The starting design was a nanobody of 117 residues, set against a helix-turn-helix transcriptional regulator from Pseudomonadota. Every structure and outcome described here was computed, and none was measured.

The target sequence: MAKSYQIDDCPVARTLDLIGERWTLLLLRDLLLHGPRRFQDFQASLPGVAPNTLSARLKTMEDNGLVRREMYSERPPRLEYVLTDKGKSLGPVVKAMREWGSKHR

The starting nanobody: EVQLVESGGGLVQPGGSLRLSCAASGGTLYYSLVGWFRQAPGKEREFVAAIYIIRGTTAYADSVKGRFTISADNSKNTAYLQMNSLKPEDTAVYYCAKYTGYPYDDWGQGTLVTVSS

Predicted complex (target, then binder):
């Protein structure tokens, strides 16, 4: 990811550099709620996202160490997305967003 | 576009060994799930083995477990299928393919393996 929010010593900006693109927090939410997810599972929960946008967001999340792909047993084997420990550590952030959003309808 | 070229097929006696290679160009296999499949005459293509190269995670069809080993050499951008203790029922055209999410879409042209006396 380019340094689009490069502000000196700003932890919020550093966080936004990782999760600030459209859809990224909703992808994190899906993984926190459901555990491992396949590409088509994200498409079903986020019908407004174009496939190439979804692919790009997942790639960026993977490059930033928030998710990884893992092989799962099927015939033939396929890949699914799982949260890393770093990705899981964003749970409180997503929880706070959900609580705020519920309160401010 | 990733291009896959299989090699290493041939005629071998029962009990023999062959190593198949799947060389890629136009993109790296390192971040890819690569599979080997085979198709015998008159039969549907069936899964043989797969490797998710960055993790080193492998899977095998029950019919080949203990006899076949899949591996990769990232410096040569190549996946390998070592086939030991070959049987006549292993006779097939062997294809390598790359997983693209829906389903395996990048396929090689195949290499023939014949196991016969």
């Amino acid at each position: 990811m380019a340094k689009s929010y490069q502000i000196d010593d700003c932890p919020v900006a550093r966080t936004l550099d990782l999760i600030g693109e459209r859809w990224t927090l909703l992808l994190l939410r899906d993984l926190l709620l459901h555990g491992p997810r396949r590409f088509q599972d994200f498409q079903a929960s986020l019908p407004g996202v174009a496939p190439n946008t979804l692919s790009a967001r997942l790639k960026t999340m993977e490059d930033n160490g928030l998710v990884r792909r893992e092989m799962y047993s099927e015939r033939p084997p396929r890949l699914e997305y799982v949260l890393t420990d770093k990705g899981k550590s964003l749970g409180p952030v997503v929880k706070a967003m959900r609580e705020w959003g519920s309160k401010h309808r | 576009e990733v291009q896959l070229v299989e090699s290493g097929g041939g005629l071998v006696q029962p009990g023999g060994s062959l190593r198949l290679s799947c060389a890629a160009s136009g993109g790296t296999l390192y971040y890819s799930l690569v599979g080997w499949f085979r198709q015998a005459p008159g039969k549907e293509r069936e899964f043989v083995a797969a490797i998710y190269i960055i993790r080193g995670t492998t899977a095998y069809a029950d019919s080949v477990k203990g006899r076949f080993t899949i591996s990769a050499d990232n410096s040569k951008n190549t996946a390998y299928l070592q086939m030991n203790s070959l049987k006549p029922e292993d006779t097939a055209v062997y294809y390598c393919a790359k997983y693209t999410g829906y389903p395996y879409d990048d396929w090689g042209q195949g290499t023939l393996v014949t196991v016969s006396s």

Numbering runs sequentially along each chain, without an antibody scheme. The binder sat on a target loop and its neighbouring strands. Its F37, F47, A50 and Y104 gathered around the loop's P76 and P77, while its L33, Y52 and Y99 lay against the strands, around L79. Each step changed the best design so far, which I will call the reference.

We began in CDR3, with Y to G at position 102 and P to E at position 103. Y102 had grazed the target's Q40, and P103 had no lasting contact. The predicted effect was to strengthen binding, and this became the reference. The G102 backbone now hydrogen-bonded to the target's R78, and E103 formed a salt bridge with it. A flexible glycine may have helped the acid reach the arginine, though neither change was tested alone.

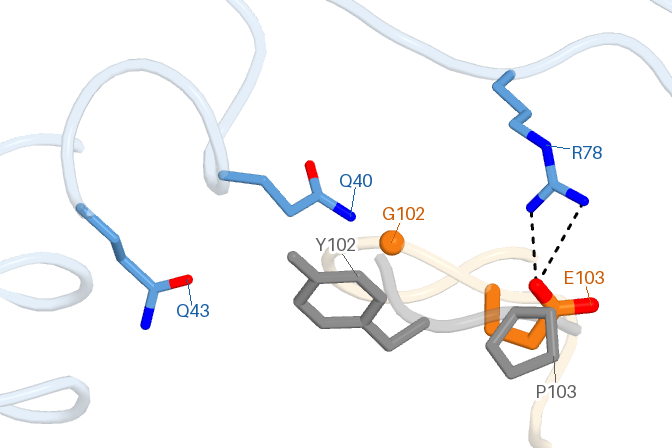
Y to G at 102 and P to E at 103 near the target's Q40, Q43 and R78, with old side chains gray, new ones orange and target residues blue. In every panel, a dashed line is a polar contact in that particular model; a bond that most other predictions lack is treated as absent in the text.

The second step changed A to I at position 59, in CDR2, and Y to D at position 104, in CDR3. A59 lightly touched the target's M71 and P77. Y104 rested on both loop prolines and hydrogen-bonded to the P77 backbone. With these changes, the complex was predicted to be far less stable, and we kept the reference. No reliable pose emerged. Aspartate probably could not replace a ring lying against prolines, although isoleucine may have contributed.

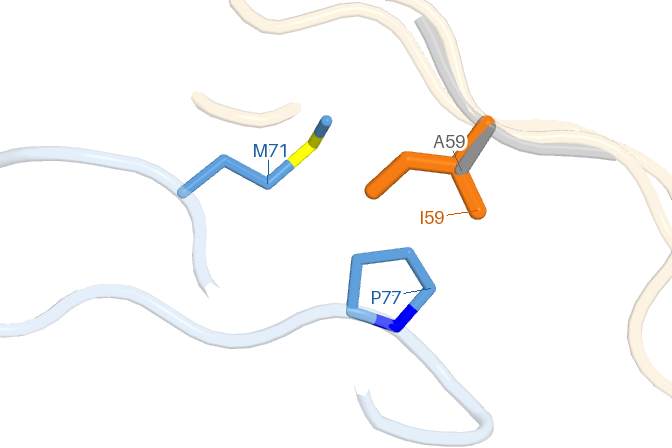
A to I at 59, laid onto the reference's pose, beside the target's M71 and P77.

Next came E to W at position 103 and Y to W at position 104, replacing the partner of the target's R78 and the ring on its prolines. Compared with the reference, this was predicted to reduce affinity sharply, and it was dropped. The binder found no convincing placement. Losing the charge, or crowding the loop with adjacent tryptophans, could have been responsible.

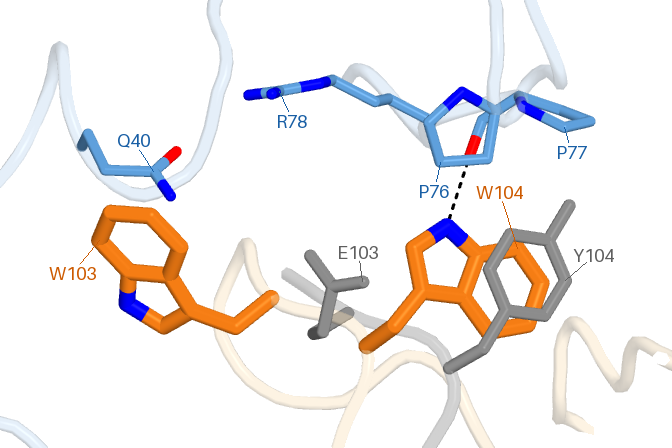
E to W at 103 and Y to W at 104, with the target's Q40, P76, P77 and R78.

The fourth step paired Y to W at position 104 with Y to F at position 52, in CDR2. Y52 lay against the target's R69, E70, M71 and L79 and hydrogen-bonded to the R69 backbone. Predicted binding stayed about as it was, so the reference stood. F52 lost that bond and the E70 contact, while W104 reproduced the tyrosine's contacts. Tryptophan could apparently fit at 104, so it was unlikely to explain the previous failure alone.

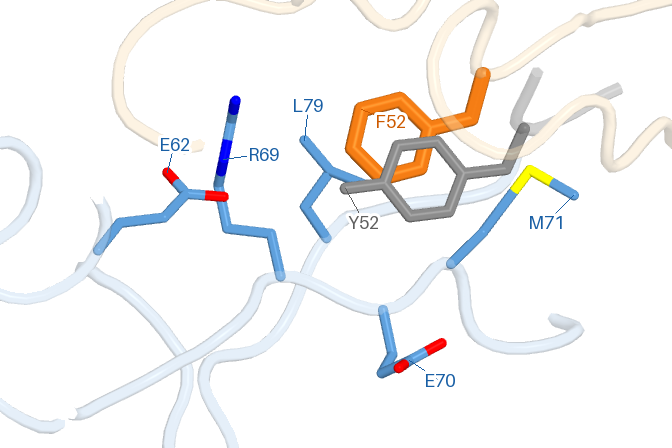
Y to F at 52 among the target's E62, R69, E70, M71 and L79.

Then we had R to F at position 55, in CDR2, and G to L at position 102. R55 sat near the target's like-charged R68 but paired with its E70, and G102 bonded to its R78. The resulting complex was predicted to be less stable and was set aside. F55 only brushed R69, and L102 only brushed Q40 and R78. Polar interactions had given way to glancing contacts, probably a poor trade.

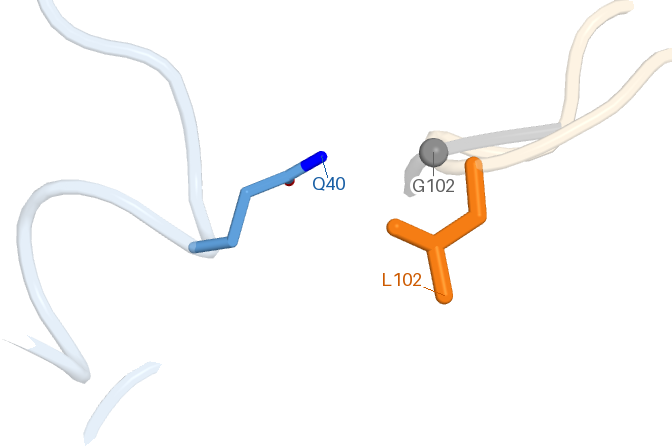
G to L at 102 beside the target's Q40.

The sixth step stayed within CDR2: Y to H at position 52 and T to S at position 57. Y52 covered the target's strands, and T57 just reached its M71. Against the reference, predicted affinity fell steeply, and neither change was kept. There was no dependable pose to inspect, but a smaller, more polar ring may have suited the patch around L79 poorly.

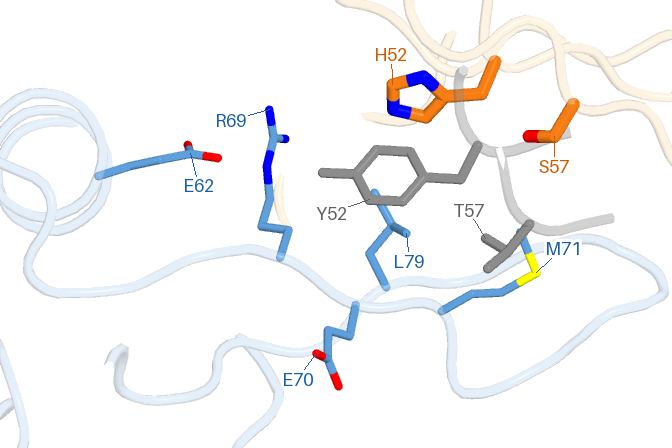
Y to H at 52 and T to S at 57, with the target's E62, R69, E70, M71 and L79.

We then took Y to F at position 52 alone, removing the hydroxyl from the ring that bonded to the target's R69 backbone. This was predicted to strengthen binding, and it became the reference. F52 still lay on R69, M71 and L79, but the hydrogen bond disappeared, as did the binder's E103 salt bridge and its L33 contact with P77. The contacts do not explain the gain, though burying a hydroxyl can cost more than its bond repays. In hindsight, W104 had probably cancelled this benefit in the fourth step.

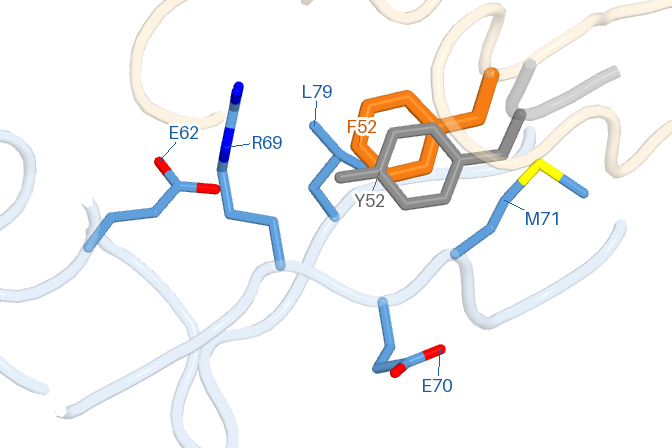
Y to F at 52, facing the target's E62, R69, E70, M71 and L79.

The eighth step changed G to Y at position 101 and Y to L at position 104. G101, in CDR3, skimmed the target's F39, while Y104 held its proline loop. With both changes, the modelled complex was much less stable, and the reference stayed. No trustworthy pose was found. Leucine lacks both a flat ring and a hydrogen-bonding side chain, though added bulk at 101 could also have interfered.

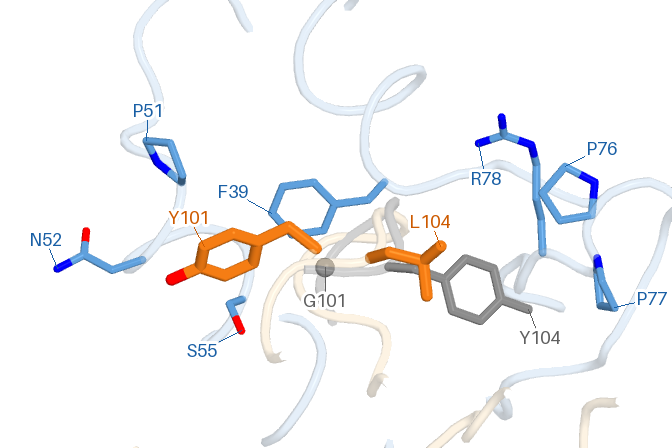
G to Y at 101 and Y to L at 104, with the target's F39, S55 and P76 to R78.

Next, still in CDR3, came Y to E at position 99 and G to D at position 101. Y99 lay on the target's R78 and L79 and bonded to the L79 backbone, and G101 had only its light touch on F39. The pair was predicted to enhance affinity and was carried forward. E99 kept only its packing against L79. D101 settled against F39 and hydrogen-bonded to the target's S55 and, through backbone, to Q40. The salt bridge from E103 to R78 also returned. A firmer polar hold on the target's helices plausibly helped, but the credit cannot be divided.

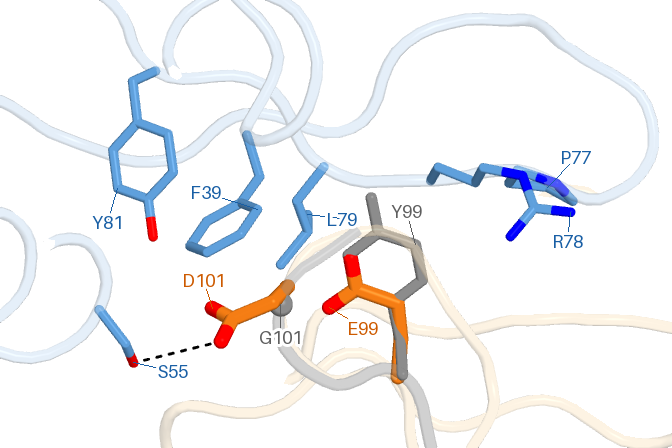
Y to E at 99 and G to D at 101, with the target's F39, S55, R78, L79 and Y81.

The tenth step changed Y to R at positions 30 and 31, in CDR1, and I to L at position 54, in CDR2. Only Y31 had a steady contact, a backbone hydrogen bond to the target's R69. Binding was predicted to strengthen, giving a new reference. R31 kept that bond and formed salt bridges with the target's E62 and D63, despite the positive K59 and R69 nearby. R30 made no lasting contact and L54 only grazed E62 and R69, so R31 seemed the likeliest contributor.

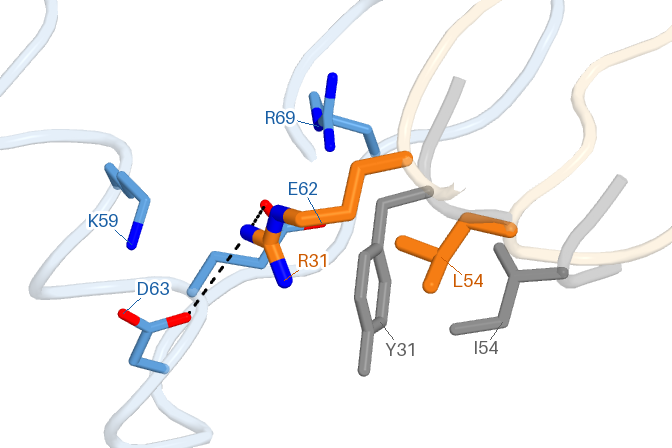
Y to R at 31 and I to L at 54, near the target's K59, E62, D63 and R69.

We followed with R to N at position 31 and L to P at position 33, both in CDR1. R31 engaged the target's acidic pair, and L33 rested on its R78 and L79. The complex was predicted to be far less stable, so we discarded both. The binder shifted, N31 kept only the backbone bond, and P33 lay on P77 and L79. The binder's F52 also left R69. New contacts elsewhere apparently could not offset the lost salt bridges and the altered fit.

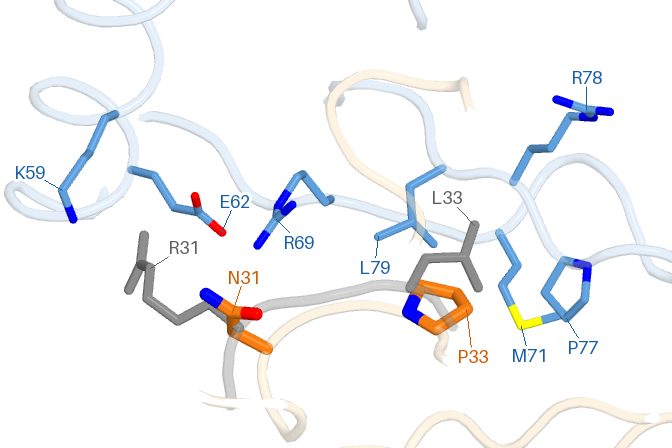
R to N at 31 and L to P at 33, with the target's K59, E62, R69 and P77 to L79.

The twelfth step was T to K at position 100, a CDR3 residue with no steady hold on the target. Relative to the reference, it was predicted to preserve affinity, and it was not adopted. The lysine found no partner either, which probably explains why it mattered so little.

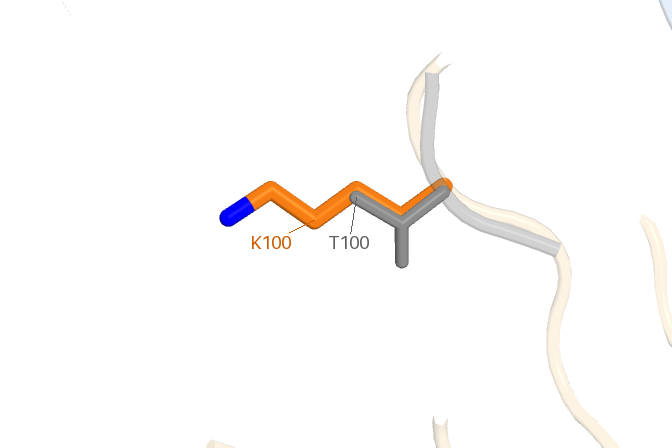
T to K at 100, with no target residue close enough to draw.

Then came A to W at position 59 and Y to K at position 104. A59 sat at the edge of the target's M71 and P77, and Y104 lay on its prolines. Predicted binding weakened greatly, and the reference remained. The pose could not be settled. Lysine removed the ring and put positive charge near the target's R78, while tryptophan may have been too large for its place.

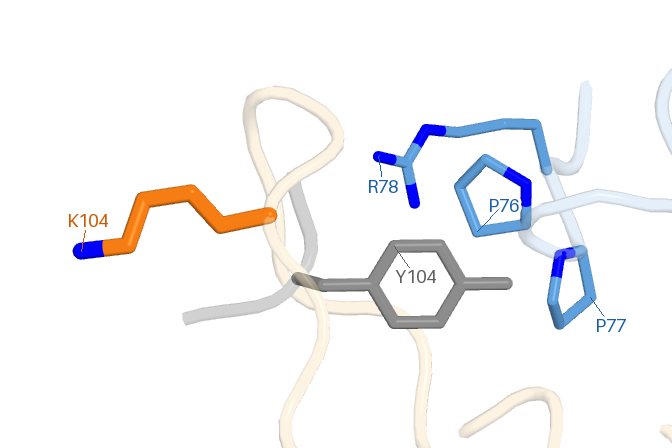
Y to K at 104 beside the target's P76, P77 and R78.

The fourteenth step changed F to L at position 52, where the ring now touched the target's R69 and L79. With leucine, the complex was predicted to be less stable, so phenylalanine stayed. L52 reached L79 but lost R69, and a new contact between the binder's T57 and the target's M71 did not compensate. The site seemed to need a broad ring as well as hydrophobicity.

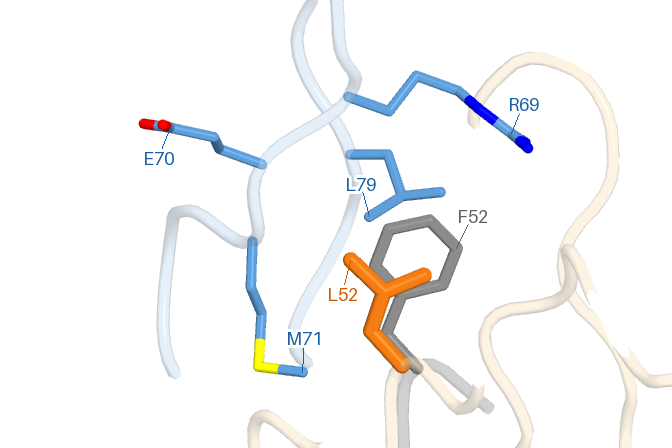
F to L at 52, with the target's R69, E70, M71 and L79.

Next we had A to G at position 50, in CDR2, and G to P at position 102. A50 pressed on the target's P77, and G102 bonded to its R78. Compared with the reference, this was predicted to cut affinity severely, and it was rejected. G50 hardly reached P77, P102 kept the backbone bond, and the binder's K65 came near the target's like-charged R75. A lost methyl group, a stiffened CDR3 or repulsion could each have contributed.

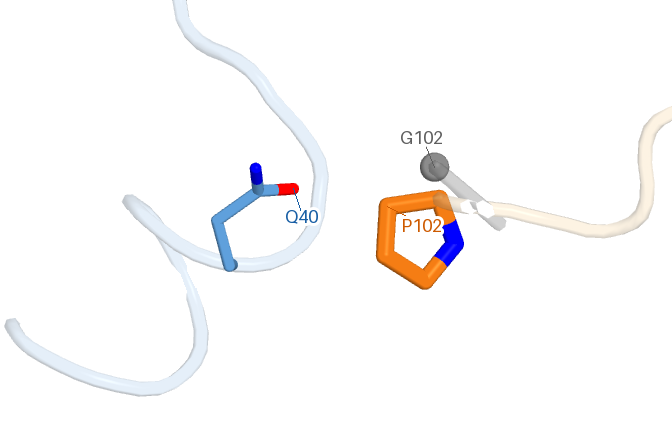
G to P at 102 near the target's Q40.

The sixteenth step was R to L at position 31 alone, replacing the partner of the target's E62 and D63. The predicted effect was weaker binding, and arginine was retained. L31 preserved the backbone bond to R69 but lost the salt bridges. This isolated the arginine's value and suggested that its attraction to the acids outweighed the nearby repulsion.

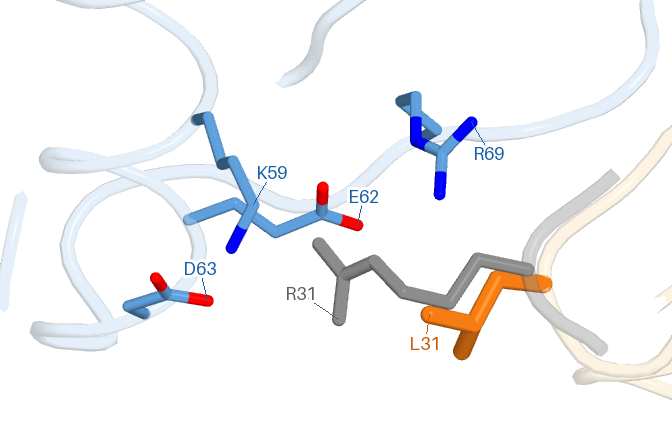
R to L at 31 among the target's K59, E62, D63 and R69.

We then combined F to L at position 52 with T to N at position 100. F52 spanned the target's R69 and L79, while T100 had no regular partner. The modelled complex was less stable, and the reference held. L52 again lost R69, and N100 made no steady contact. The result resembled leucine alone, pointing to the missing ring.

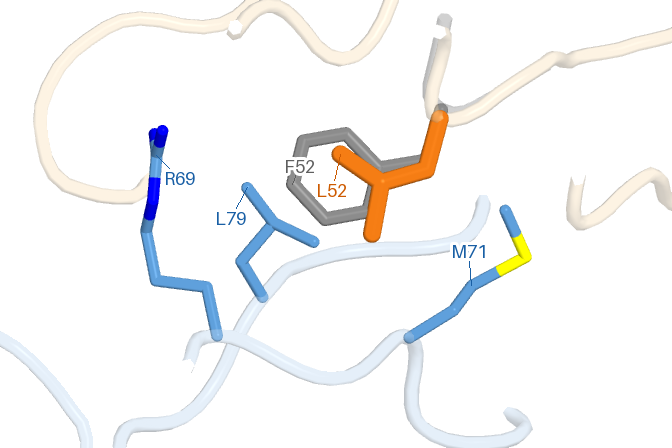
F to L at 52 beside the target's R69, M71 and L79.

The eighteenth step changed F to Y at position 52, D to K at position 101 and Y to F at position 104. F52 lay on the target's R69 and L79, D101 touched its F39 and bonded to its S55, and Y104 held its proline loop. Against the reference, predicted affinity dropped greatly, and the changes were left behind. Y52 packed as before. K101 spread across the target's F39, P51, N52 and S55, bonding to N52 and Q40 but no longer to S55. F104 kept only P76. Losing the hold on P77, reversing the charge and restoring the hydroxyl at 52 may all have cost something.

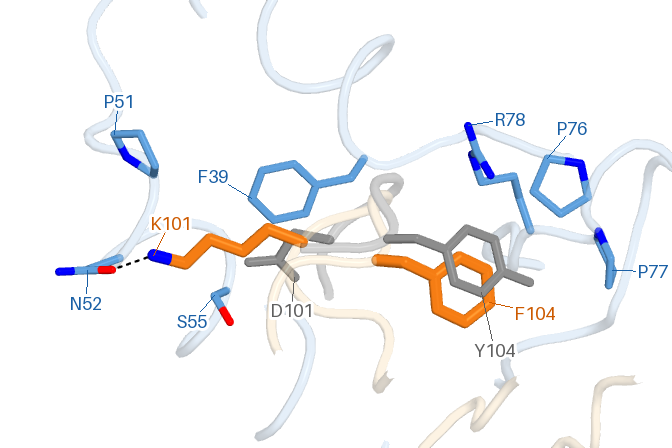
D to K at 101 and Y to F at 104, with the target's F39, P51, N52, S55 and P76 to R78.

The best design overall was therefore the one from the tenth step, carrying R30, R31, F52, L54, E99, D101, G102 and E103. It had a confidently modelled interface and was predicted to bind far better than the start.

Its sequence: EVQLVESGGGLVQPGGSLRLSCAASGGTLRRSLVGWFRQAPGKEREFVAAIFILRGTTAYADSVKGRFTISADNSKNTAYLQMNSLKPEDTAVYYCAKETDGEYDDWGQGTLVTVSS

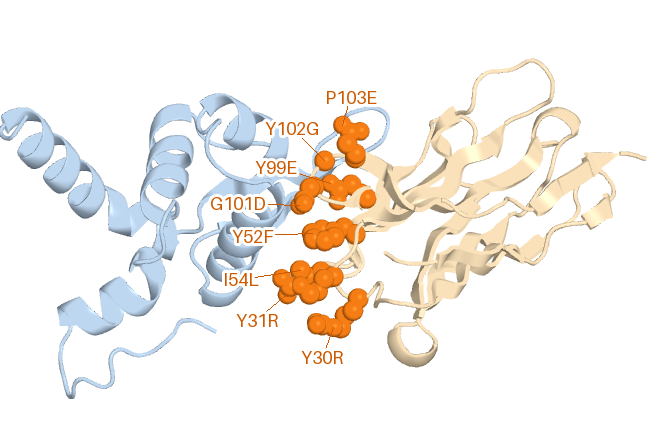
The whole final complex, with the target pale blue, the binder pale orange and side chains that differ from the start as orange spheres.

So what did this target want? The predictions favored covering its P76 and P77 with the binder's F37, F47, A50 and Y104, ideally with a ring at 104 that can also donate a hydrogen bond. On the strands around L79, they favored keeping L33 and placing phenylalanine at 52, ahead of tyrosine or leucine. Around that core they favored arginine at 31 for the target's E62 and D63, and an acidic, flexible CDR3: E99 against L79, D101 at F39 and S55, and G102 and E103 at R78. Those CDR3 residues arrived in pairs, so their separate worth remained uncertain, while position 100 seemed to matter little.

The predictions argued against removing the charge at 31 or the ring at 52. More tentatively, because these changes came with others, they disfavored non-aromatic residues or phenylalanine at 104, proline at 33 or 102, leucine at 102, glycine at 50, and large side chains at 59 or 101.